The starting design is a 64-residue, three-helix minibinder modelled against a bacterial serine acetyltransferase. Every structure described here is computed, and each effect on binding comes from a calculation rather than an experiment.

Target: MARWMEMLRRDRGTEPAPAGDFVWLLVRRPEFRNLFYHRIGRDKRLGTKALLEIAKLFYRPLESLYIFTEDIGPGCFIQHGFSTGIGARRIGENFWVNQQVSIGYSGVDDCPTIGNNVSIKAGAIVIGDITIGDNAVVGAGAVVTKSVPPNCTVVGVPARVVKRDGADVREELG

Starting design: SFFSRFHRLLLKIIAYLALVFLAEENGNEISEETEEFLISLFNMAEPGSEEEVRRLIERYRRSR

Here is the predicted structure of the unmutated complex.
Amino acid sequence: MARWMEMLRRDRGTEPAPAGDFVWLLVRRPEFRNLFYHRIGRDKRLGTKALLEIAKLFYRPLESLYIFTEDIGPGCFIQHGFSTGIGARRIGENFWVNQQVSIGYSGVDDCPTIGNNVSIKAGAIVIGDITIGDNAVVGAGAVVTKSVPPNCTVVGVPARVVKRDGADVREELG
Amino acid sequence: SFFSRFHRLLLKIIAYLALVFLAEENGNEISEETEEFLISLFNMAEPGSEEEVRRLIERYRRSR
Repeated sequence: MARWMEMLRRDRGTEPAPAGDFVWLLVRRPEFRNLFYHRIGRDKRLGTKALLEIAKLFYRPLESLYIFTEDIGPGCFIQHGFSTGIGARRIGENFWVNQQVSIGYSGVDDCPTIGNNVSIKAGAIVIGDITIGDNAVVGAGAVVTKSVPPNCTVVGVPARVVKRDGADVREELG
Repeated sequence: SFFSRFHRLLLKIIAYLALVFLAEENGNEISEETEEFLISLFNMAEPGSEEEVRRLIERYRRSR
């Protein structure tokens, strides 16, 4: 929620009451609606499903944003989110993803496992049965087909390590 | 009025869905801070909702 609220504050230029901020976020940000509905959809009770469908009639989700991953930890932030597909096996806490990102399969059951505090920048492609380690950053436009170690920043096509534990490096992935 | 009742109903639906969302995000735990937030949210739809919110949270916990 913190990153969503920071984005909202920047867009409005003032800091209103938290309950009002939540309603405003839901009303103004379709990409938040995708996450909101996705988490609620884990609740299989018929009453909740009915209310969810009613809400969707009035507050449509972003149609080009697909969240297939069921197990996503708390603090997920989808920035802009258009044309993004999220098809990991599981995602840890504080996941940050931009627009035009493809996370998914190259075959059956062939999708990434994503750790905690991972950031995946605009236009990146992350595919295969690979692991994205905790605190990793996938740079804009990067194509990642091999596992990324923790605390690394990867960029390029094919992606390679340019930062590890805060230090500049030049390393190949696996 | 008719419009007022509709908007209150829709906001109540949103408030209940917010309860479910926050519970699912936090492993079905509803902290005191989350409860206070939900009271504020429901009060936007209908003032004086504290008792209703507390009963709703209790019902949610029992059905999980």

The binder's first helix lies along a largely nonpolar surface that includes the target's F36, I40, L51 and F58, and it ends in glutamates near the target's R39 and R42. The second helix covers target residues P18 to V23, and the tip of the third reaches the target's D43 and R45. Each step changes the parent sequence, meaning the best design so far.

The first step is R59D, at a residue in the binder's third helix that has no steady contact with the target. The predicted effect is positive, and the variant becomes the parent sequence. D59 makes no lasting contact either, although the binder's Y16 trades its packing against the target's T48 for a hydrogen bond to R45. Any benefit is probably indirect, perhaps through overall charge.

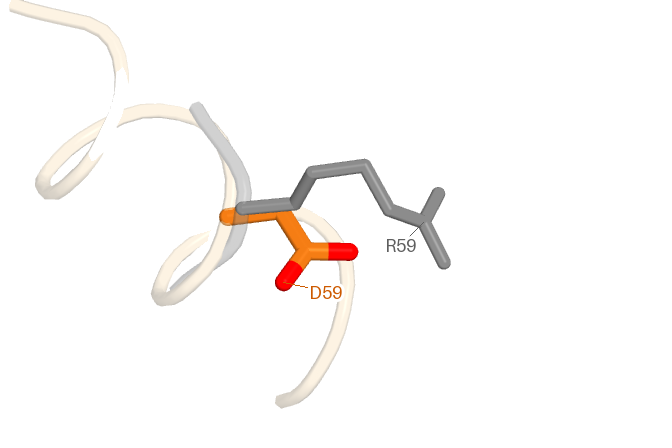
R59D, with no target residue near enough to draw; in the close-ups the old side chain is gray, the new one orange and target residues blue. Each close-up shows one of several predicted models, with close polar atoms joined by dashes; the text counts only contacts that most of the models share.

F37K replaces a ring in the second helix that rests on the target's P18, A19 and F22. The modelled interface deteriorates sharply. K37 forms a salt bridge with the target's D21 but gives up the ring's contacts, and the binder's L11 and M44 lose the target's V23. An exposed ion pair is apparently poor compensation for buried nonpolar surface.

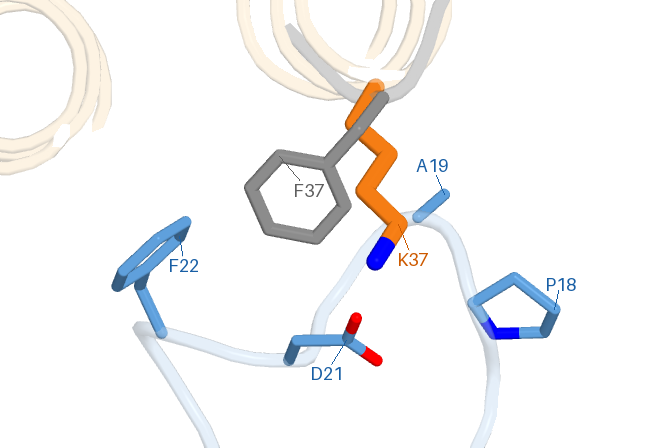
F37K beside target residues P18, A19, D21 and F22.

I14R/F21D changes two residues of the first helix. I14 touches the target's L26 and Y59, while F21 sits among its M1, F32, L35, F36, R39 and I40. The variant is predicted to bind far more weakly and cannot be placed reliably on the target. Burying charges is the likely cost, though the share of each change is unknown.

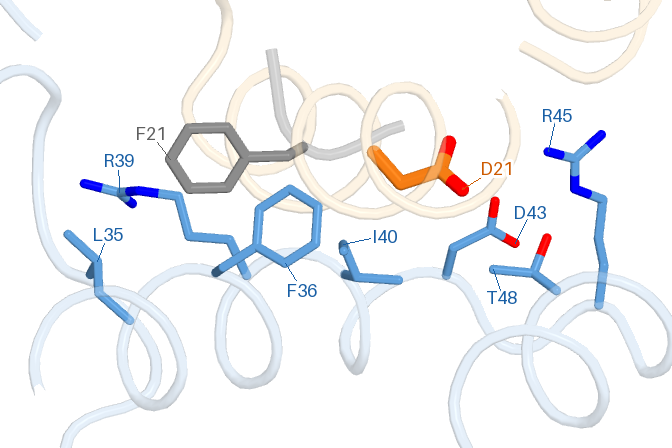
F21D laid onto the earlier design's pose, with target residues including L35, F36, R39 and I40.

Next comes E25W. At the end of the first helix, E25 forms a salt bridge with the target's R39, touches P74 and hydrogen-bonds to the backbone of G75. The predicted effect is strongly negative. Tryptophan lies against the target's R39, G73 and P74 but makes neither polar interaction, and the binder's F21 loses the target's F32 and L35. Bulk seems unable to replace a well-placed carboxylate.

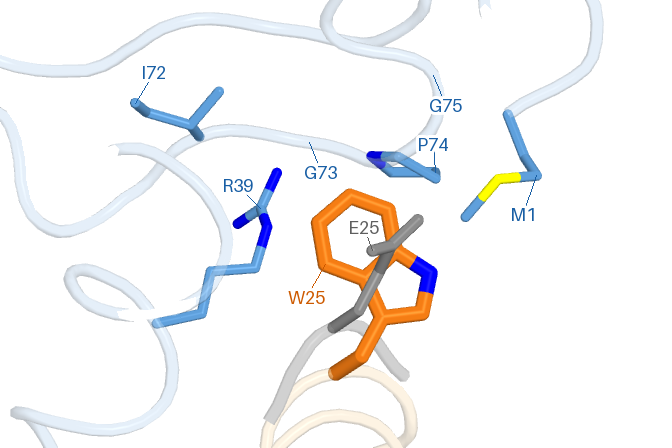
E25W with nearby target residues, including R39, G73, P74 and G75.

F21Q/R64Q alters the ring seated in the nonpolar pocket and the binder's terminal arginine, which has no stable contact in this parent sequence. Predicted binding is much weaker. Q64 remains free, Q21 retains only the target's F36 and R39, and the binder's V20 loses the target's I40 and T48. A poorly filled pocket is the more plausible cause, but neither change is tested alone.

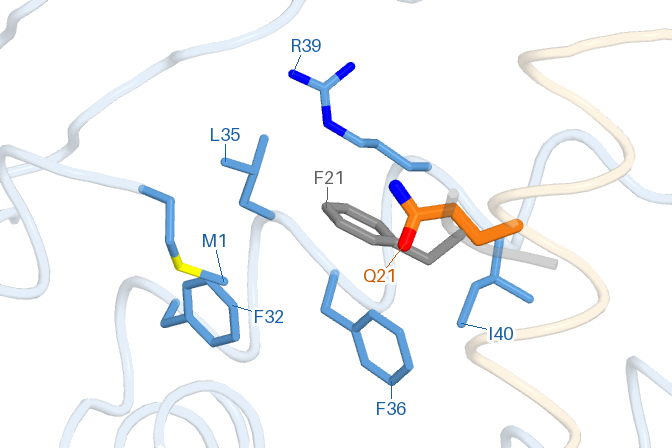
F21Q among target residues M1, F32, L35, F36, R39 and I40.

In F6Q/M44D, the residues replaced are F6, which lies against the target's F58, and M44, which covers its A19, G20 and V23. The modelled interface deteriorates greatly. Q6 has no steady partner, and D44 only grazes the target's A19 and G20. Both changes remove nonpolar contact, so either or both could be responsible.

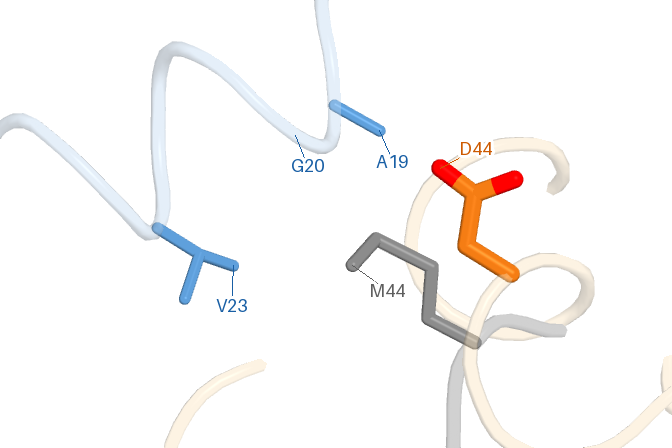
M44D near target residues A19, G20 and V23.

N26D/F37L combines a change at a binder loop residue that makes no contact with another replacement of the ring on the target's P18, A19 and F22. The predicted effect is about neutral, and the parent sequence stays. D26 is also unengaged, while L37 keeps the ring's partners. Unless the two changes offset each other, position 37 seems to need nonpolar packing more than an aromatic ring.

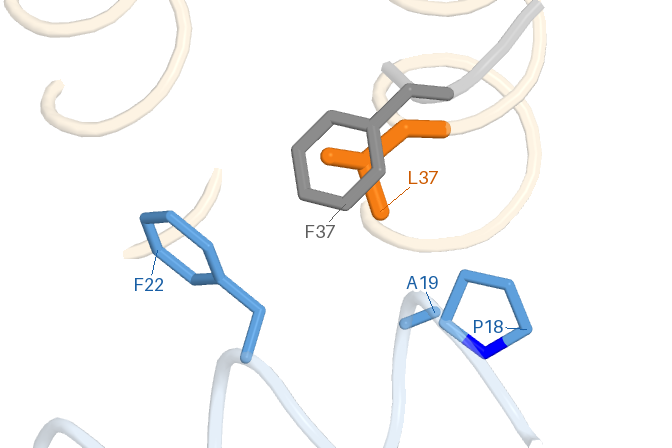
F37L against target residues P18, A19 and F22.

L17D acts on the middle of the first helix, where leucine nestles among the target's F36, I40, L51 and L52. The variant is predicted to bind far more weakly, and no trustworthy binding arrangement emerges. Aspartate would probably have to shed its water here without finding a compensating partner.

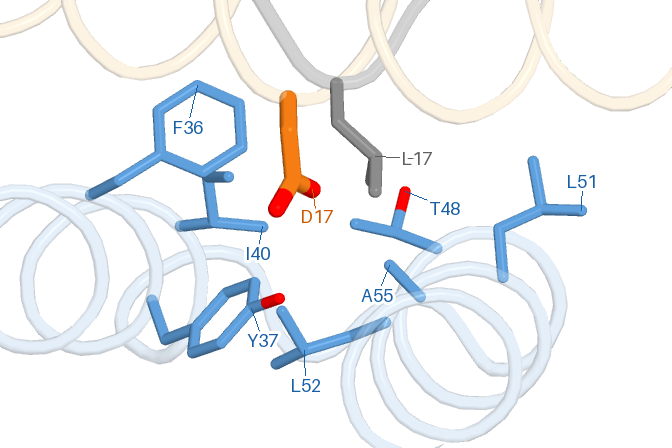
L17D laid onto the earlier design's pose, with target residues including F36, I40, L51 and L52.

S31T adds a methyl group to a binder loop residue with no persistent target contact. The modelled interface improves, and the change is carried forward alongside R59D. T31 also stays clear of the target; elsewhere, the binder's Y16 regains packing with the target's T48, and the binder's S63 loses its hydrogen bond to R45. These shifts do not clearly explain the gain.

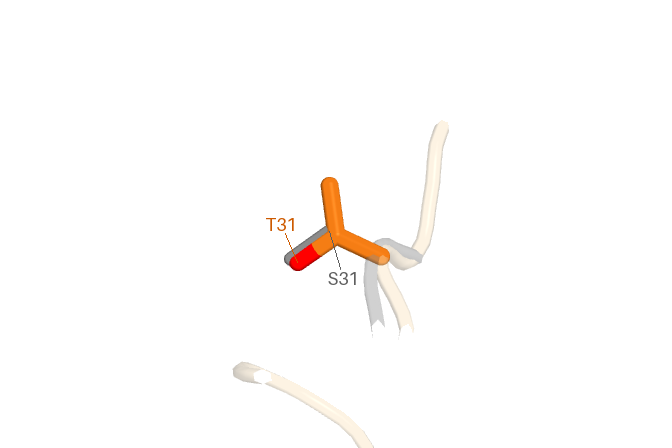
S31T, with no target residue close enough to be drawn.

I14V/F37Y shortens the side chain touching the target's L26 and Y59 and adds a hydroxyl to the ring on its P18, A19 and F22. The predicted effect is strongly negative. V14 scarcely reaches L26 and loses Y59, while Y37 gains a hydrogen bond to the backbone of F22 but loses A19. Looser packing at either site could account for the result.

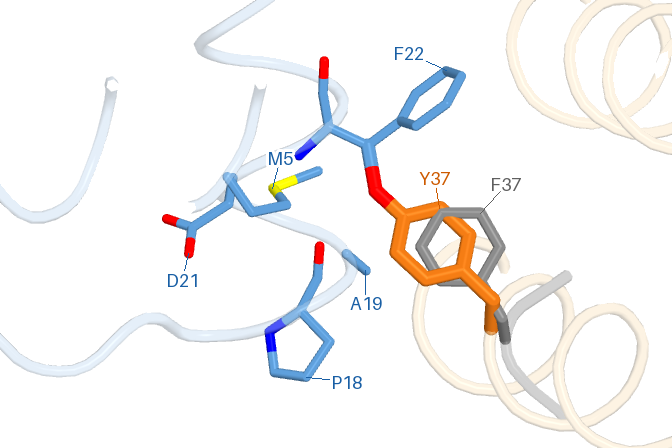
F37Y with target residues including P18, A19, D21 and F22.

M44F puts a ring in place of the methionine spread across the target's A19, G20 and V23. The modelled interface deteriorates severely. F44 holds on to V23 alone. Since both side chains are nonpolar, shape is the likely issue: flexible methionine can follow a shallow surface that a rigid ring fits poorly.

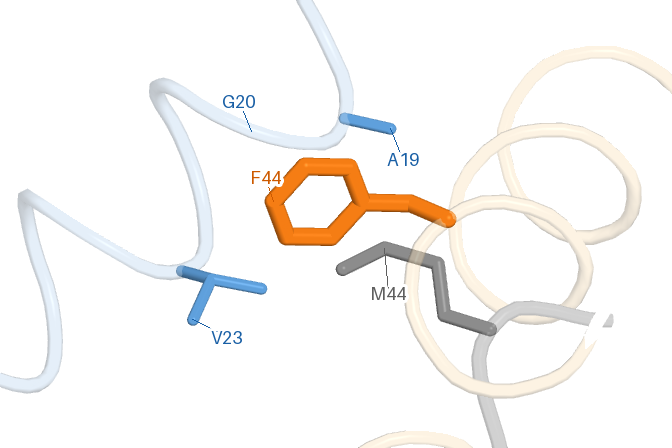
M44F beside target residues A19, G20 and V23.

S63Q lengthens a residue at the tip of the third helix that touches the target's R45. The variant is predicted to bind more weakly. Q63 adds a hydrogen bond to R45, while the binder's R64 loses a salt bridge that it makes with the target's D43 in this parent sequence. That exchange may be unfavorable, and a hydrogen bond at an exposed edge is often worth little.

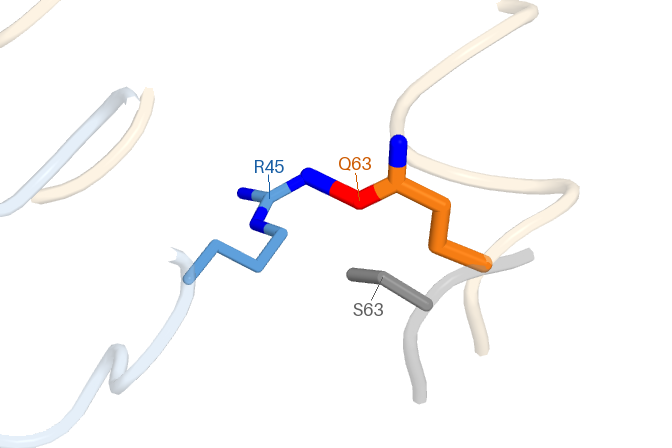
S63Q next to the target's R45.

L41A trims a leucine in the second helix that contacts the target's A19. The predicted effect is large and negative. Alanine hardly reaches A19, and the binder's M44 slips off the target's V23. The leucine may therefore support neighboring side chains as well as make its own contact.

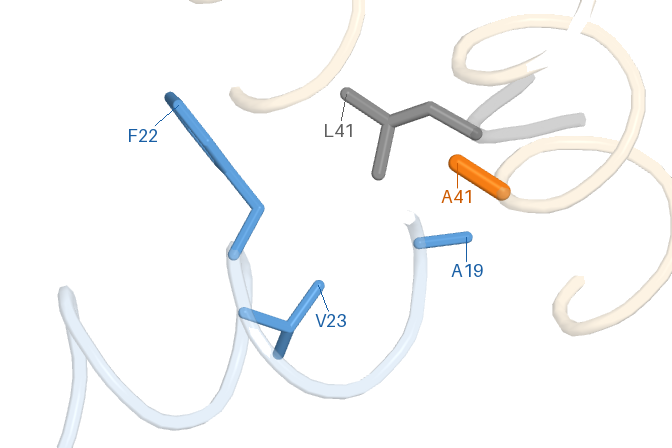
L41A near target residues A19, F22 and V23.

L11I exchanges the first-helix leucine touching the target's V23 for its isomer. Predicted binding weakens greatly. I11 makes no steady contact with the target. Isoleucine branches closer to the backbone, which may spoil its reach or its fit within the helix.

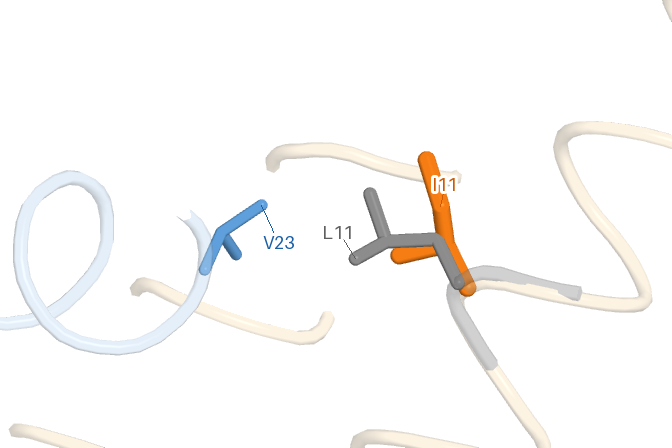
L11I beside the target's V23.

E25W returns, now in a parent sequence containing T31, where E25 still engages the target's R39, P74 and G75. The modelled interface again deteriorates sharply. W25 touches the same residues without the salt bridge or backbone hydrogen bond, and the binder's F21 again loses the target's L35. The repeat strengthens the inference that this site prefers a carboxylate.

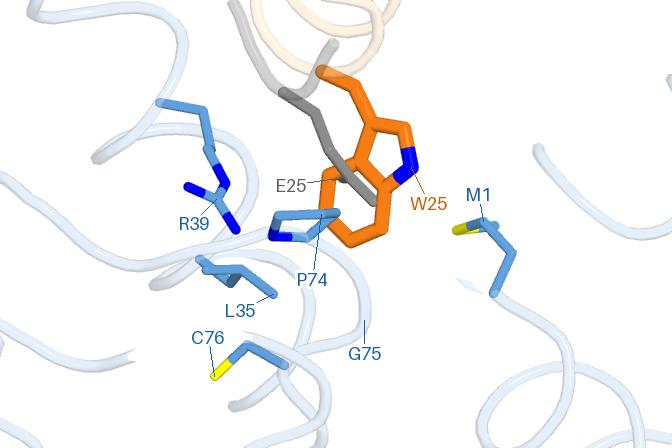
E25W with target residues including L35, R39, P74 and G75.

L10F enlarges a first-helix residue lying against the target's F58 and Y59. The predicted effect is negative. F10 keeps those partners and adds the target's A55, but the binder's I14 loses the target's Y59. The ring may be gaining contact at its neighbor's expense.

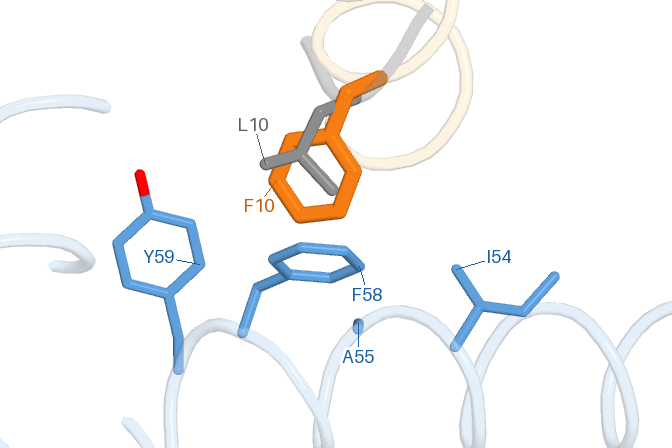
L10F among target residues I54, A55, F58 and Y59.

A18I/E25Q enlarges an alanine facing the target's F22 and neutralizes the glutamate that engages its R39, P74 and G75. The variant is predicted to bind much more weakly. I18 extends to the target's L26 and F36, but Q25 loses all steady contact, and the binder's Y16 lets go of the target's R45 and T48. Loss of the carboxylate would fit the E25W results, although crowding by I18 cannot be excluded.

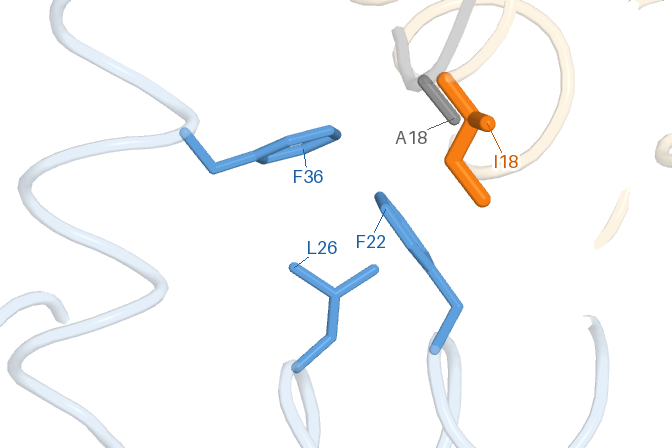
A18I with target residues F22, L26 and F36.

In Y16H/L56A, the tyrosine being replaced hydrogen-bonds to the target's R45 and T48 and lies against T48 and L51, while the leucine, in the third helix, has no steady target contact. The modelled interface improves, and both changes are kept. H16 retains only L51, and A56 makes no contact. The binder's F21 gains the target's F22, and the binder's R64 no longer sits near the like-charged R45. These shifts may help, but neither change can be credited alone.

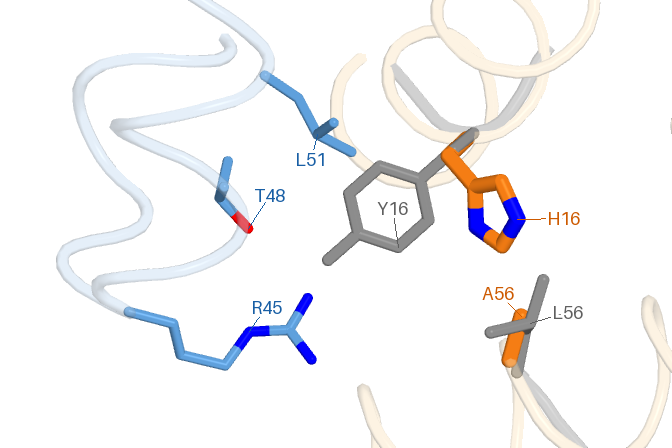
Y16H and L56A, with target residues R45, T48 and L51.

The best design overall carries Y16H/S31T/L56A/R59D. It is predicted to bind far more tightly than the starting design, with a confidently modelled interface. Of the changed residues, only H16 touches the target.

Final design: SFFSRFHRLLLKIIAHLALVFLAEENGNEITEETEEFLISLFNMAEPGSEEEVRRAIEDYRRSR

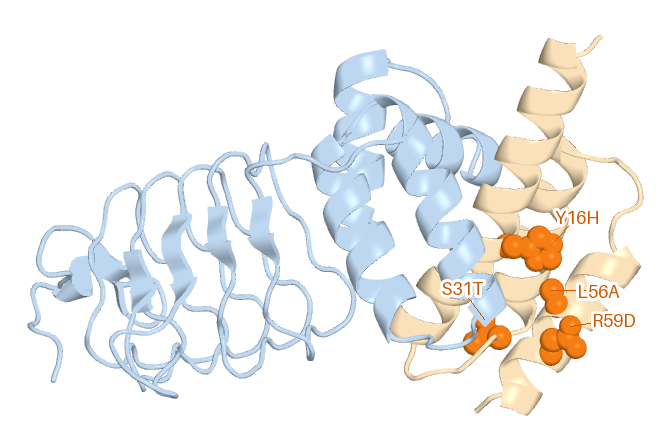
The final complex, with the target pale blue, the binder pale orange and the side chains that differ from the start as orange spheres.

For this target, the predictions favor a closely fitted nonpolar face. Binder L17 and F21 fill the region around the target's F36 and I40, with F6, L10 and I14 extending the face toward its L26, F58 and Y59; the evidence for F6, I14 and F21 comes from paired changes. The target's P18 to V23 stretch is best served by leucines at binder positions 11 and 41, methionine at 44, and phenylalanine or probably leucine at 37. At the edge, the predictions favor glutamate at binder position 25, pairing with the target's R39 and the G75 backbone, while the hydrogen bonds of binder Y16 appear dispensable.

The models argue against charges in the nonpolar face, against shortening or rebranching its side chains, and against larger rings at positions 10, 25 and 44. An added hydrogen bond or salt bridge does not by itself signal tighter predicted binding. The predicted gains come with this core left intact and changes made at its rim or away from the target.